Engineer: The target is a HEAT repeat domain-containing protein from Acidianus: MESRIKEYLQSEDKELKHEAWNYVEAHYKELGKDFIIEMLKFPDTGTRYRAWNFVKKLVEEKFLTVEECKALSPYFLEMLKDNNVVVRALSWYVTLIPLIDIGIIDKEKVVKEYSRYLCEIKEQEYKDVLEEVREELGIKC

The starting antibody Fv, numbered sequentially along each of its heavy (HC) and light (LC) chains, is: VH: EVKLEESGGGLVQPGGSMKLSCVASGFHLYDQAINWVRQSPEKGLEWVAEIYADLDEDVTYYAESVKGRFTISSDKSKRSVYLQMNNLRAEDTGIYFCSLSNPFFDYWGQGTLVTVSS VL: QAVVTQESALTTSPGETVTLTCRSSTGAVNDIYYANWVQEKPDHLFTGLIGGTSNRLPGVPARFSGSLIGDKAALTITGAQTDDEAIYFCALRYFGYTVFGGGTKLTVL

This is the structural model for those sequences.
């Protein structure tokens, strides 16, 4: 089961990938902590992005600790500068603020070291949501 | 606070069309699954459609009973999900709810009534 | 498409343990990804209880639990309360679709 799920989580088939991720969210306790930590480091950036969105819930339920997630934070931070603009924009808008709020990501480090990657996003479809991020973080481009 | 509010229901003739809306407040739609579920006395609860925001494009699913007639869509900037219903039939009559499935039907709206009758 | 079957009605008393079940027409629940449980109270008030077969949703009282029993999904209420009188729906997630059961009317008397 676990190795088949990992194959699906790398699939180009979006329905298969989505169903596989639903399975992970439904069965994370049975899959175990090591499996979820592997998802936080997963080579496929779509799956890794989904795993980092799941972190807040996992910390609230005490399945993972803040310290465990902080040790893995480089795998998230890489997505703030991802070449795929969709991954980059959504990592800034959806994922980052919750991780700052629960103490996994240092706001000052992100503002100081990563602001360029937010400011370089030109796509109009993200204009309003990224303005919210800039205002929340105090980033001037 | 997460809230969902449906609108757009009403009376329609068989063969007609109608568009339902679901407006979310307190959350964004990225990486959220929103479902339409309908309730009737004859069939109880019936799952109708789901939209899940993927990174590049949305993933959509439909019940066999509505496939080809109904289209689910979203406007993430308006935090809204829509259900376009075409070629309506009497058996489509019911109260239509939107529900956030992140991933477990966590939150439900109040419902909007659709009546398909001649 | 699969058919999902639940008891139509069950009666219990305050303080008792009651178990509701949910069966798939396609065989054992191991042919599905997971089960969800939803409570309906008067005037179409729906509340999620259990997701992913056994995961209690936020704010749901600890007396509600979900499990697999044999080839079925189950919702157990340990120490039922009069306020638990409601209709309980299970939803089974299959690959690419979801099917609701017919609902169980729980009477607490």
């Amino acid at each position: 089961m676990e190795s088949r799920i990992k194959e699906y989580l790398q699939s180009e088939d979006k329905e298969l990938k989505h169903e596989a991720w639903n399975y992970v969210e439904a069965h994370y306790k049975e899959l175990g902590k090591d499996f979820i930590i592997e998802m936080l480091k997963f080579p496929d950036t779509g799956t890794r992005y989904r795993a980092w969105n799941f972190v807040k819930k996992l910390v609230e339920e005490k399945f993972l600790t803040v310290e465990e997630c902080k040790a893995l934070s480089p795998y998230f931070l890489e997505m703030l500068k991802d070449n795929n603009v969709v991954v980059r924009a959504l990592s800034w808008y959806v994922t980052l603020i919750p991780l700052i709020d629960i103490g996994i990501i240092d706001k000052e480090k992100v503002v100081k070291e990563y602001s360029r990657y937010l400011c370089e996003i030109k796509e109009q479809e993200y204009k309003d949501v990224l303005e919210e991020v800039r205002e929340e973080l105090g980033i001037k481009c | 606070e997460v809230k969902l509010e449906e609108s757009g229901g009403g009376l329609v003739q068989p063969g007609g069309s109608m568009k339902l809306s679901c407006v979310a407040s307190g959350f964004h739609l990225y990486d959220q699954a929103i479902n339409w579920v309908r309730q009737s006395p004859e069939k109880g609860l019936e799952w109708v459609a789901e939209i899940y925001a993927d990174l590049d494009e949305d993933v959509t699913y439909y019940a066999e009973s509505v496939k080809g007639r109904f289209t689910i869509s979203s406007d993430k900037s308006k935090r809204s999900v829509y259900l376009q219903m075409n070629n309506l039939r009497a058996e489509d009559t019911g109260i239509y709810f939107c529900s956030l499935s992140n991933p477990f039907f966590d939150y439900w709206g109040q419902g909007t009534l659709v009546t398909v009758s001649s | 498409q699969a058919v999902v079957t639940q008891e139509s009605a069950l009666t219990t008393s305050p303080g008792e343990t009651v178990t509701l079940t949910c069966r798939s027409s396609t065989g054992a629940v191991n042919d599905i990804y997971y089960a969800n449980w939803v409570q309906e109270k008067p005037d179409h008030l729906f509340t999620g209880l259990i997701g992913g077969t056994s995961n209690r949703l936020p704010g749901v009282p600890a007396r509600f639990s979900g499990s697999l029993i044999g080839d079925k999904a189950a919702l157990t209420i340990t120490g039922a309360q009069t306020d638990d009188e409601a209709i309980y729906f299970c939803a089974l997630r299959y690959f690419g679709y979801t099917v609701f059961g017919g609902g169980t009317k729980l009477t607490v008397l």

Analyst: All structures and outcomes here are computed rather than measured, so real binding may differ.

Engineer: Rate HC V59D + HC N102E: helps, hurts, or neutral?

Analyst: It hurts badly in the prediction. HC V59 in CDR-H2 rests against target K14 and E15, which aspartate only grazes. In CDR-H3, the new glutamate sits near target E25, and hydrogen bonds to target E19 disappear elsewhere. Adding acids beside acidic target residues probably causes repulsion, though neither mutation is isolated.

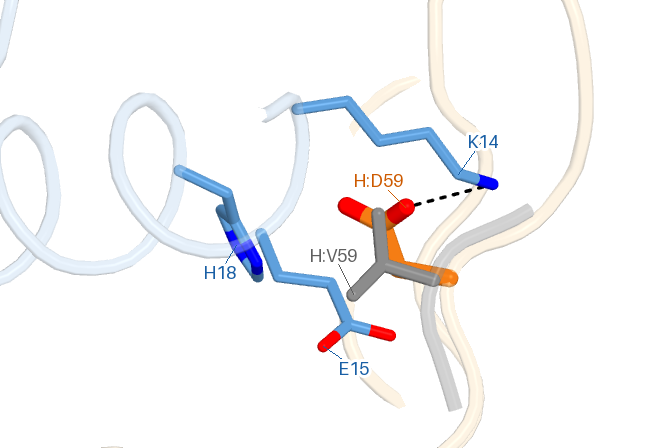
HC V59D near target K14, E15 and H18, with the old side chain gray, the new one orange and the target blue. Only one of the repeated predictions is pictured each time, with dashes for its possible hydrogen bonds; the text follows the consensus of the predictions, so the two can differ.

Engineer: Does HC Y30E + HC D56N weaken or strengthen binding?

Analyst: It greatly weakens predicted binding. HC Y30 in CDR-H1 lies against target L90, Y93 and V94. Glutamate hydrogen-bonds to Y93 but loses V94, and its charge probably suits this hydrophobic patch poorly. HC D56N in CDR-H2 also removes a salt bridge to target K14, so the blame is uncertain.

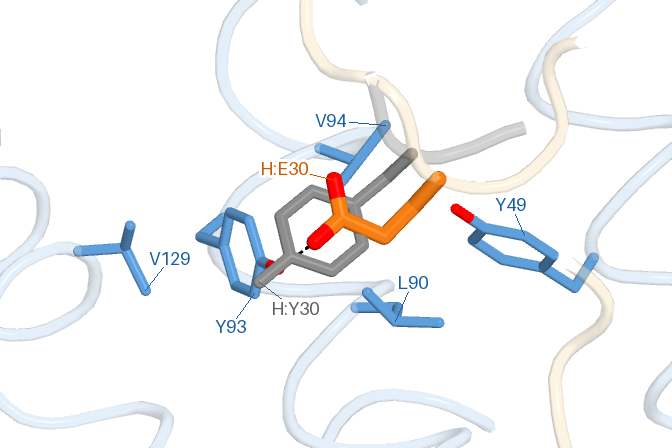
HC Y30E with target L90, Y93 and V94.

Engineer: If HC H28N goes in, is the complex more or less stable?

Analyst: About equally stable in the model, so the baseline stays. This CDR-H1 histidine touches target Y93 and V94, while asparagine keeps only Y93. New contacts from HC Y52 and the HC A53 backbone to target R50 may compensate.

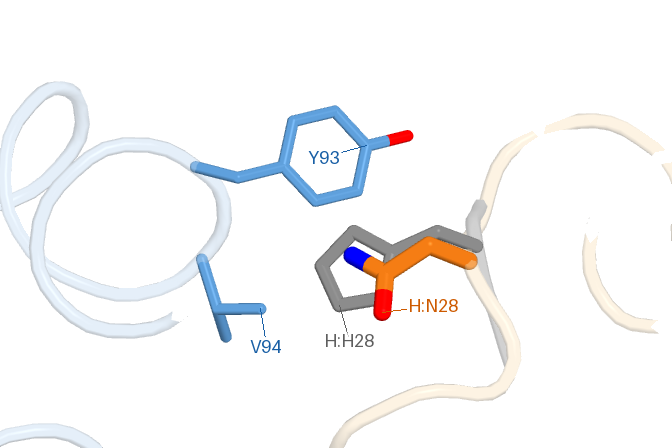
HC H28N with target Y93 and V94.

Engineer: Is HC F104I expected to increase affinity?

Analyst: No, a decrease is expected. HC F104 in CDR-H3 leans on target A26, whereas isoleucine leaves it and just brushes target K57. The ring's reach seems to matter, since a new salt bridge from HC E57 to target K14 does not rescue the mutant.

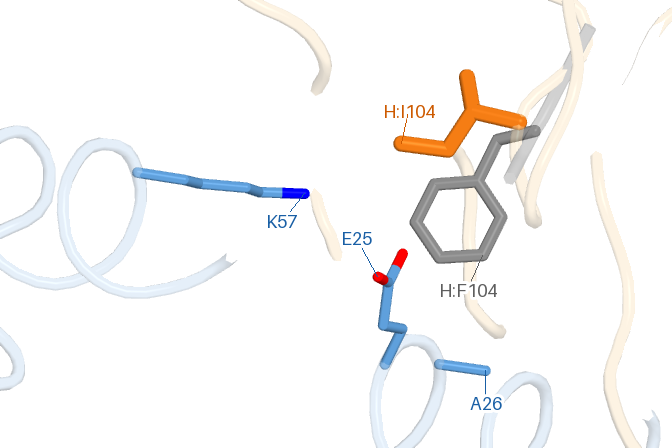
HC F104I with target E25, A26 and K57.

Engineer: Is HC D56G + LC R93K better, worse, or the same as the baseline?

Analyst: Predicted binding is about the same, and neither mutation is kept. Lysine preserves the salt bridge from CDR-L3 to target E19, suggesting that either positive side chain can serve. Glycine gives up the HC D56 bridge to target K14, which may therefore be dispensable.

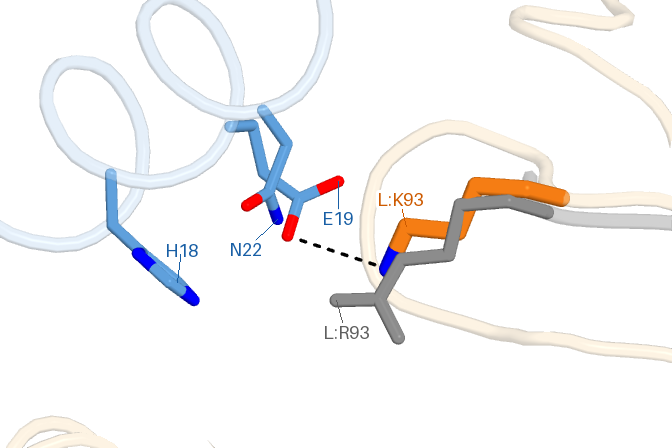
LC R93K with target H18, E19 and N22.

Engineer: Would HC D56Q disrupt binding?

Analyst: No, it enhances predicted binding and becomes the baseline. Glutamine drops the bridge to target K14 and only skims target N84. However, HC E57 now bridges to K14, HC Y52 settles against target R50, and HC E50 replaces HC Y61 in hydrogen-bonding to target H18. Removing a charge from this acidic loop may let its neighbours fit better.

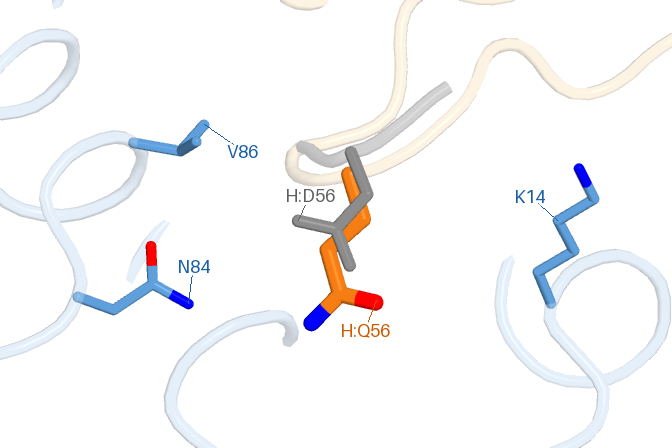
HC D56Q with target K14, N84 and V86.

Engineer: Rate HC D31N + HC F104G: helps, hurts, or neutral?

Analyst: It hurts predicted binding. HC D31 in CDR-H1 touches target Y49 and hydrogen-bonds to target N53; asparagine bonds to Y49 instead and leaves N53. Glycine, lacking a side chain, loses the contact with target A26. Either loss could contribute.

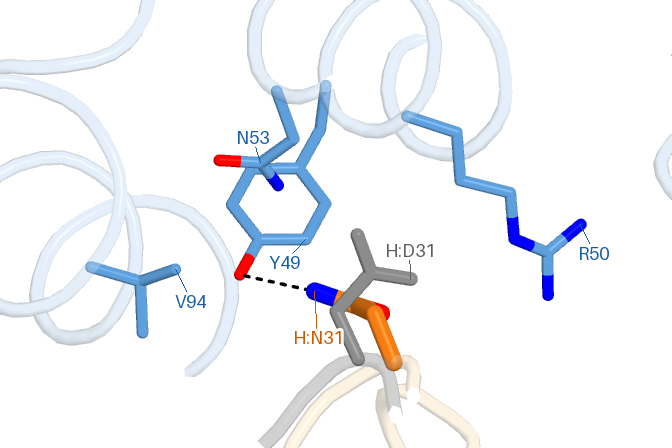
HC D31N with target Y49, R50 and N53.

Engineer: Does HC Y30R + HC V59I weaken or strengthen binding?

Analyst: It sharply weakens modelled binding. Arginine retains target L90 but loses Y93 and V94, while isoleucine retains target K14 and H18 but loses E15. Both charges at HC 30 now accompany large losses, suggesting that the patch prefers an aromatic ring, although each comes with another mutation.

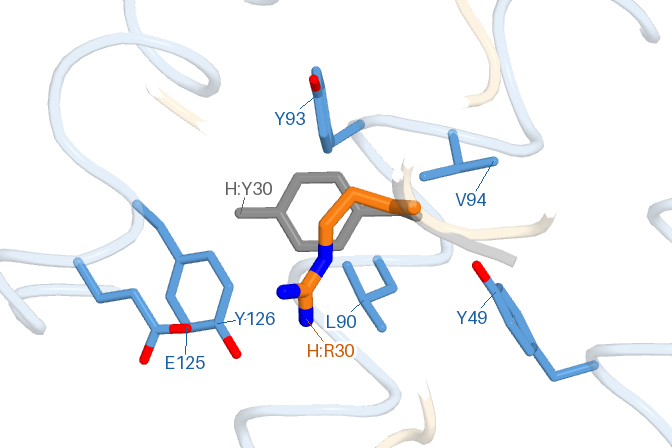
HC Y30R with target L90, Y93 and V94.

Engineer: With HC D58Y + LC N55S, is the complex more or less stable?

Analyst: Much less stable, as computed. The HC D58 backbone in CDR-H2 hydrogen-bonds to target K14, and LC N55 in CDR-L2 bonds to the backbone of target A26. Neither replacement holds a lasting contact. Serine may be too short and tyrosine may shift its loop, but their effects cannot be separated.

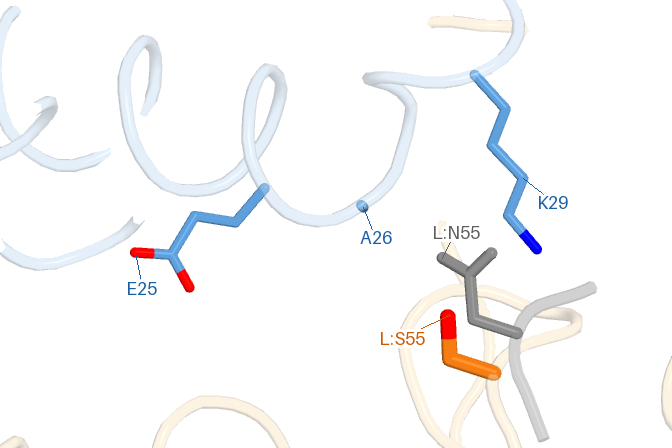
LC N55S with target E25, A26 and K29.

Engineer: Is HC H28N expected to increase affinity now that the baseline carries HC D56Q?

Analyst: No, a decrease is expected. Asparagine again keeps target Y93 and loses V94, this time with no gain elsewhere. The baseline already has HC Y52 lying against target R50, so that earlier compensation may be unavailable.

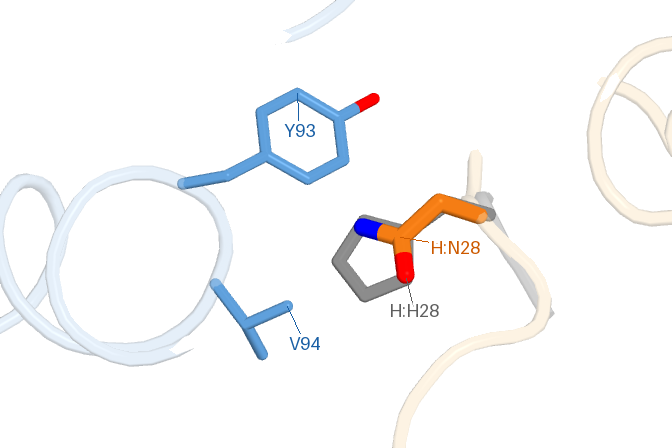
HC H28N with target Y93 and V94.

Engineer: Is HC L55R + LC G96P better, worse, or the same as the baseline?

Analyst: Far worse in the prediction. HC L55 in CDR-H2 nestles among target Y49, V86 and L90, and LC G96 in CDR-L3 lightly touches target E19. The mutant cannot be placed reliably on the target, so its contacts are unknown. A charge in a hydrophobic site or a loop constrained by proline could be responsible.

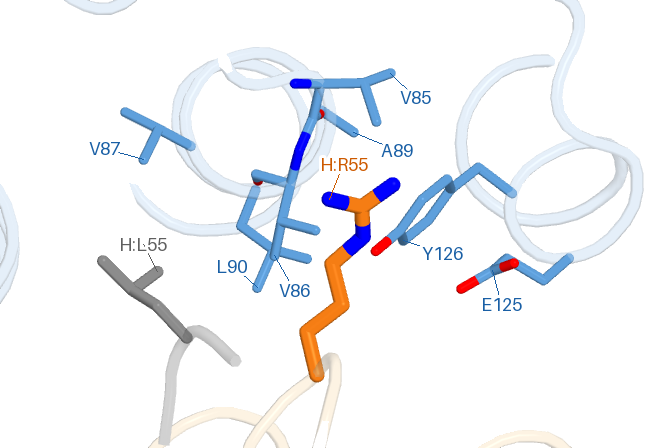
HC L55R, laid onto the earlier design's pose, with target V86, V87 and L90.

Engineer: Would HC F104I disrupt binding on the present baseline?

Analyst: Yes, predicted binding is weaker again. The contact with target A26 goes, and isoleucine finds no consistent partner. Hydrophobicity alone appears insufficient here without the ring's size and shape.

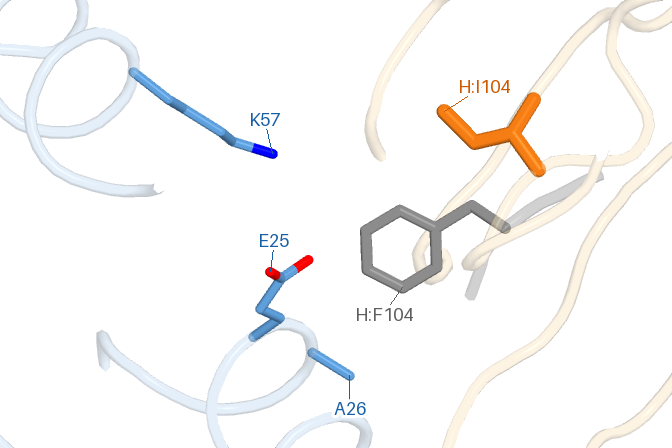
HC F104I with target E25, A26 and K57.

Engineer: Rate HC L55I + LC D31L: helps, hurts, or neutral?

Analyst: It helps predicted binding, and both mutations join the baseline. LC D31 in CDR-L1 has no stable contact, whereas leucine reaches target I5, Y8 and Y23. HC I55 keeps target Y49 and trades V86 and L90 for V87. Covering a fresh hydrophobic patch is a plausible reason for the gain, but neither mutation can take sole credit.

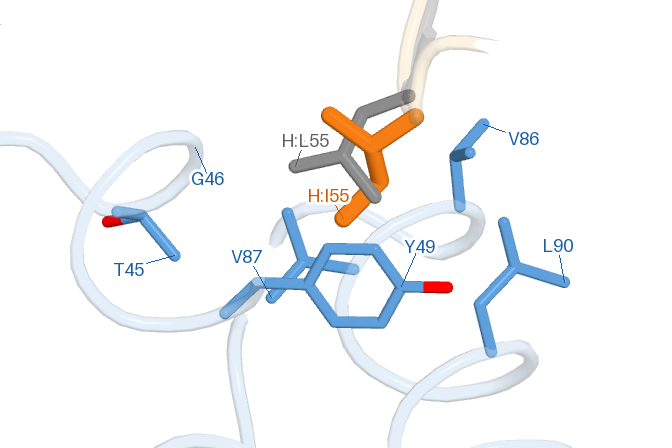
HC L55I with target Y49, V86, V87 and L90.

Engineer: Does HC D31N alone weaken or strengthen binding?

Analyst: It weakens predicted binding. In this baseline, the aspartate forms a salt bridge with target R50, hydrogen-bonds to N53 and touches Y49. Asparagine merely rests against N53, and HC Y52 also loses its hydrogen bond to R50. Since the side chains are similar in size, the negative charge probably holds this network together.

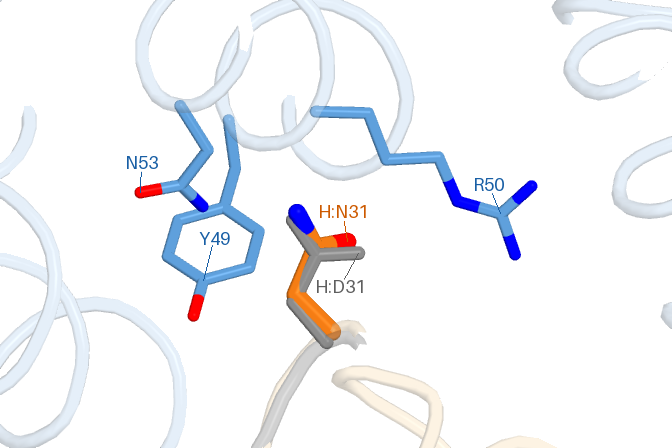
HC D31N with target Y49, R50 and N53.

Engineer: With HC H28N + LC I32D, is the complex more or less stable?

Analyst: Less stable in the model. HC N28 again loses target V94. In CDR-L1, LC I32 lies against target E19, while aspartate leaves it and makes only glancing contact with target M1 and Y23. This pair alone cannot show which loss matters.

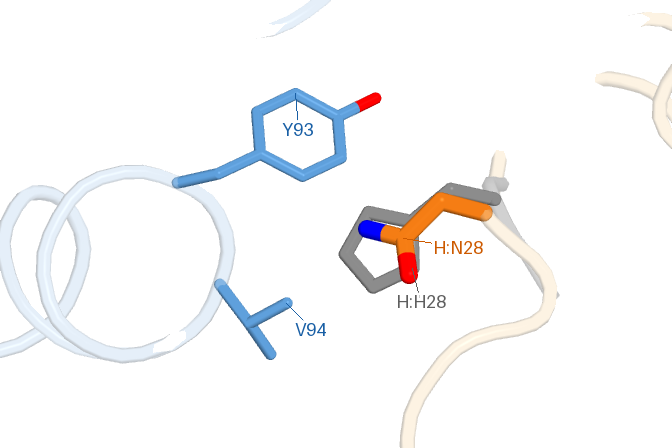
HC H28N with target Y93 and V94.

Engineer: Is LC I32D alone expected to increase affinity?

Analyst: No, little change is expected, and it is not kept. Aspartate again gives up target E19 and scarcely reaches target M1, so the isoleucine contact seems dispensable. That points to HC H28N as the likelier cause of the preceding loss.

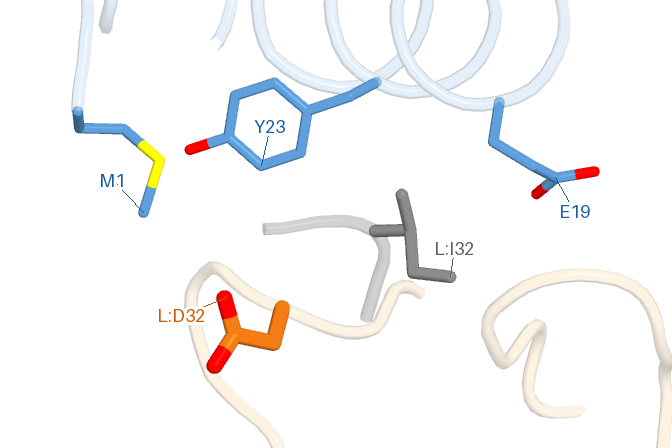
LC I32D with target M1, E19 and Y23.

Engineer: Which design comes out best overall?

Analyst: The one carrying HC L55I + HC D56Q + LC D31L, which has a confidently modelled interface and is predicted to bind better than the start: VH: EVKLEESGGGLVQPGGSMKLSCVASGFHLYDQAINWVRQSPEKGLEWVAEIYADIQEDVTYYAESVKGRFTISSDKSKRSVYLQMNNLRAEDTGIYFCSLSNPFFDYWGQGTLVTVSS VL: QAVVTQESALTTSPGETVTLTCRSSTGAVNLIYYANWVQEKPDHLFTGLIGGTSNRLPGVPARFSGSLIGDKAALTITGAQTDDEAIYFCALRYFGYTVFGGGTKLTVL

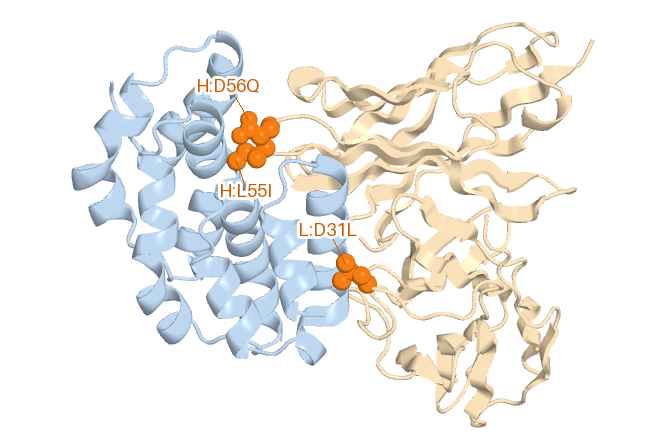
The whole final complex, with the target pale blue, the binder pale orange and the side chains that differ from the start as orange spheres.

Engineer: What does this target want from a binder?

Analyst: The predictions favor rings at HC H28 and Y30 against target Y93 and V94, and at HC F104 against target A26. As a pair, they favor aliphatic side chains at HC 55, beside target Y49 and V87, and LC 31, beside target I5, Y8 and Y23.

Among polar residues, they favor aspartate at HC 31 for target R50 and N53, and neutral glutamine at HC 56, leaving target K14 to HC E57. The favored design also keeps a positive charge at LC 93 facing target E19, and hydrogen bonds from LC N55 and the HC D58 backbone.

They argue against replacing the HC 28 or 104 rings with smaller side chains, or neutralizing HC D31. With less certainty, because the mutations come in pairs, they also argue against charges at HC 30 or 55, acids at HC 59 or 102, tyrosine at HC 58, serine at LC 55 and proline at LC 96.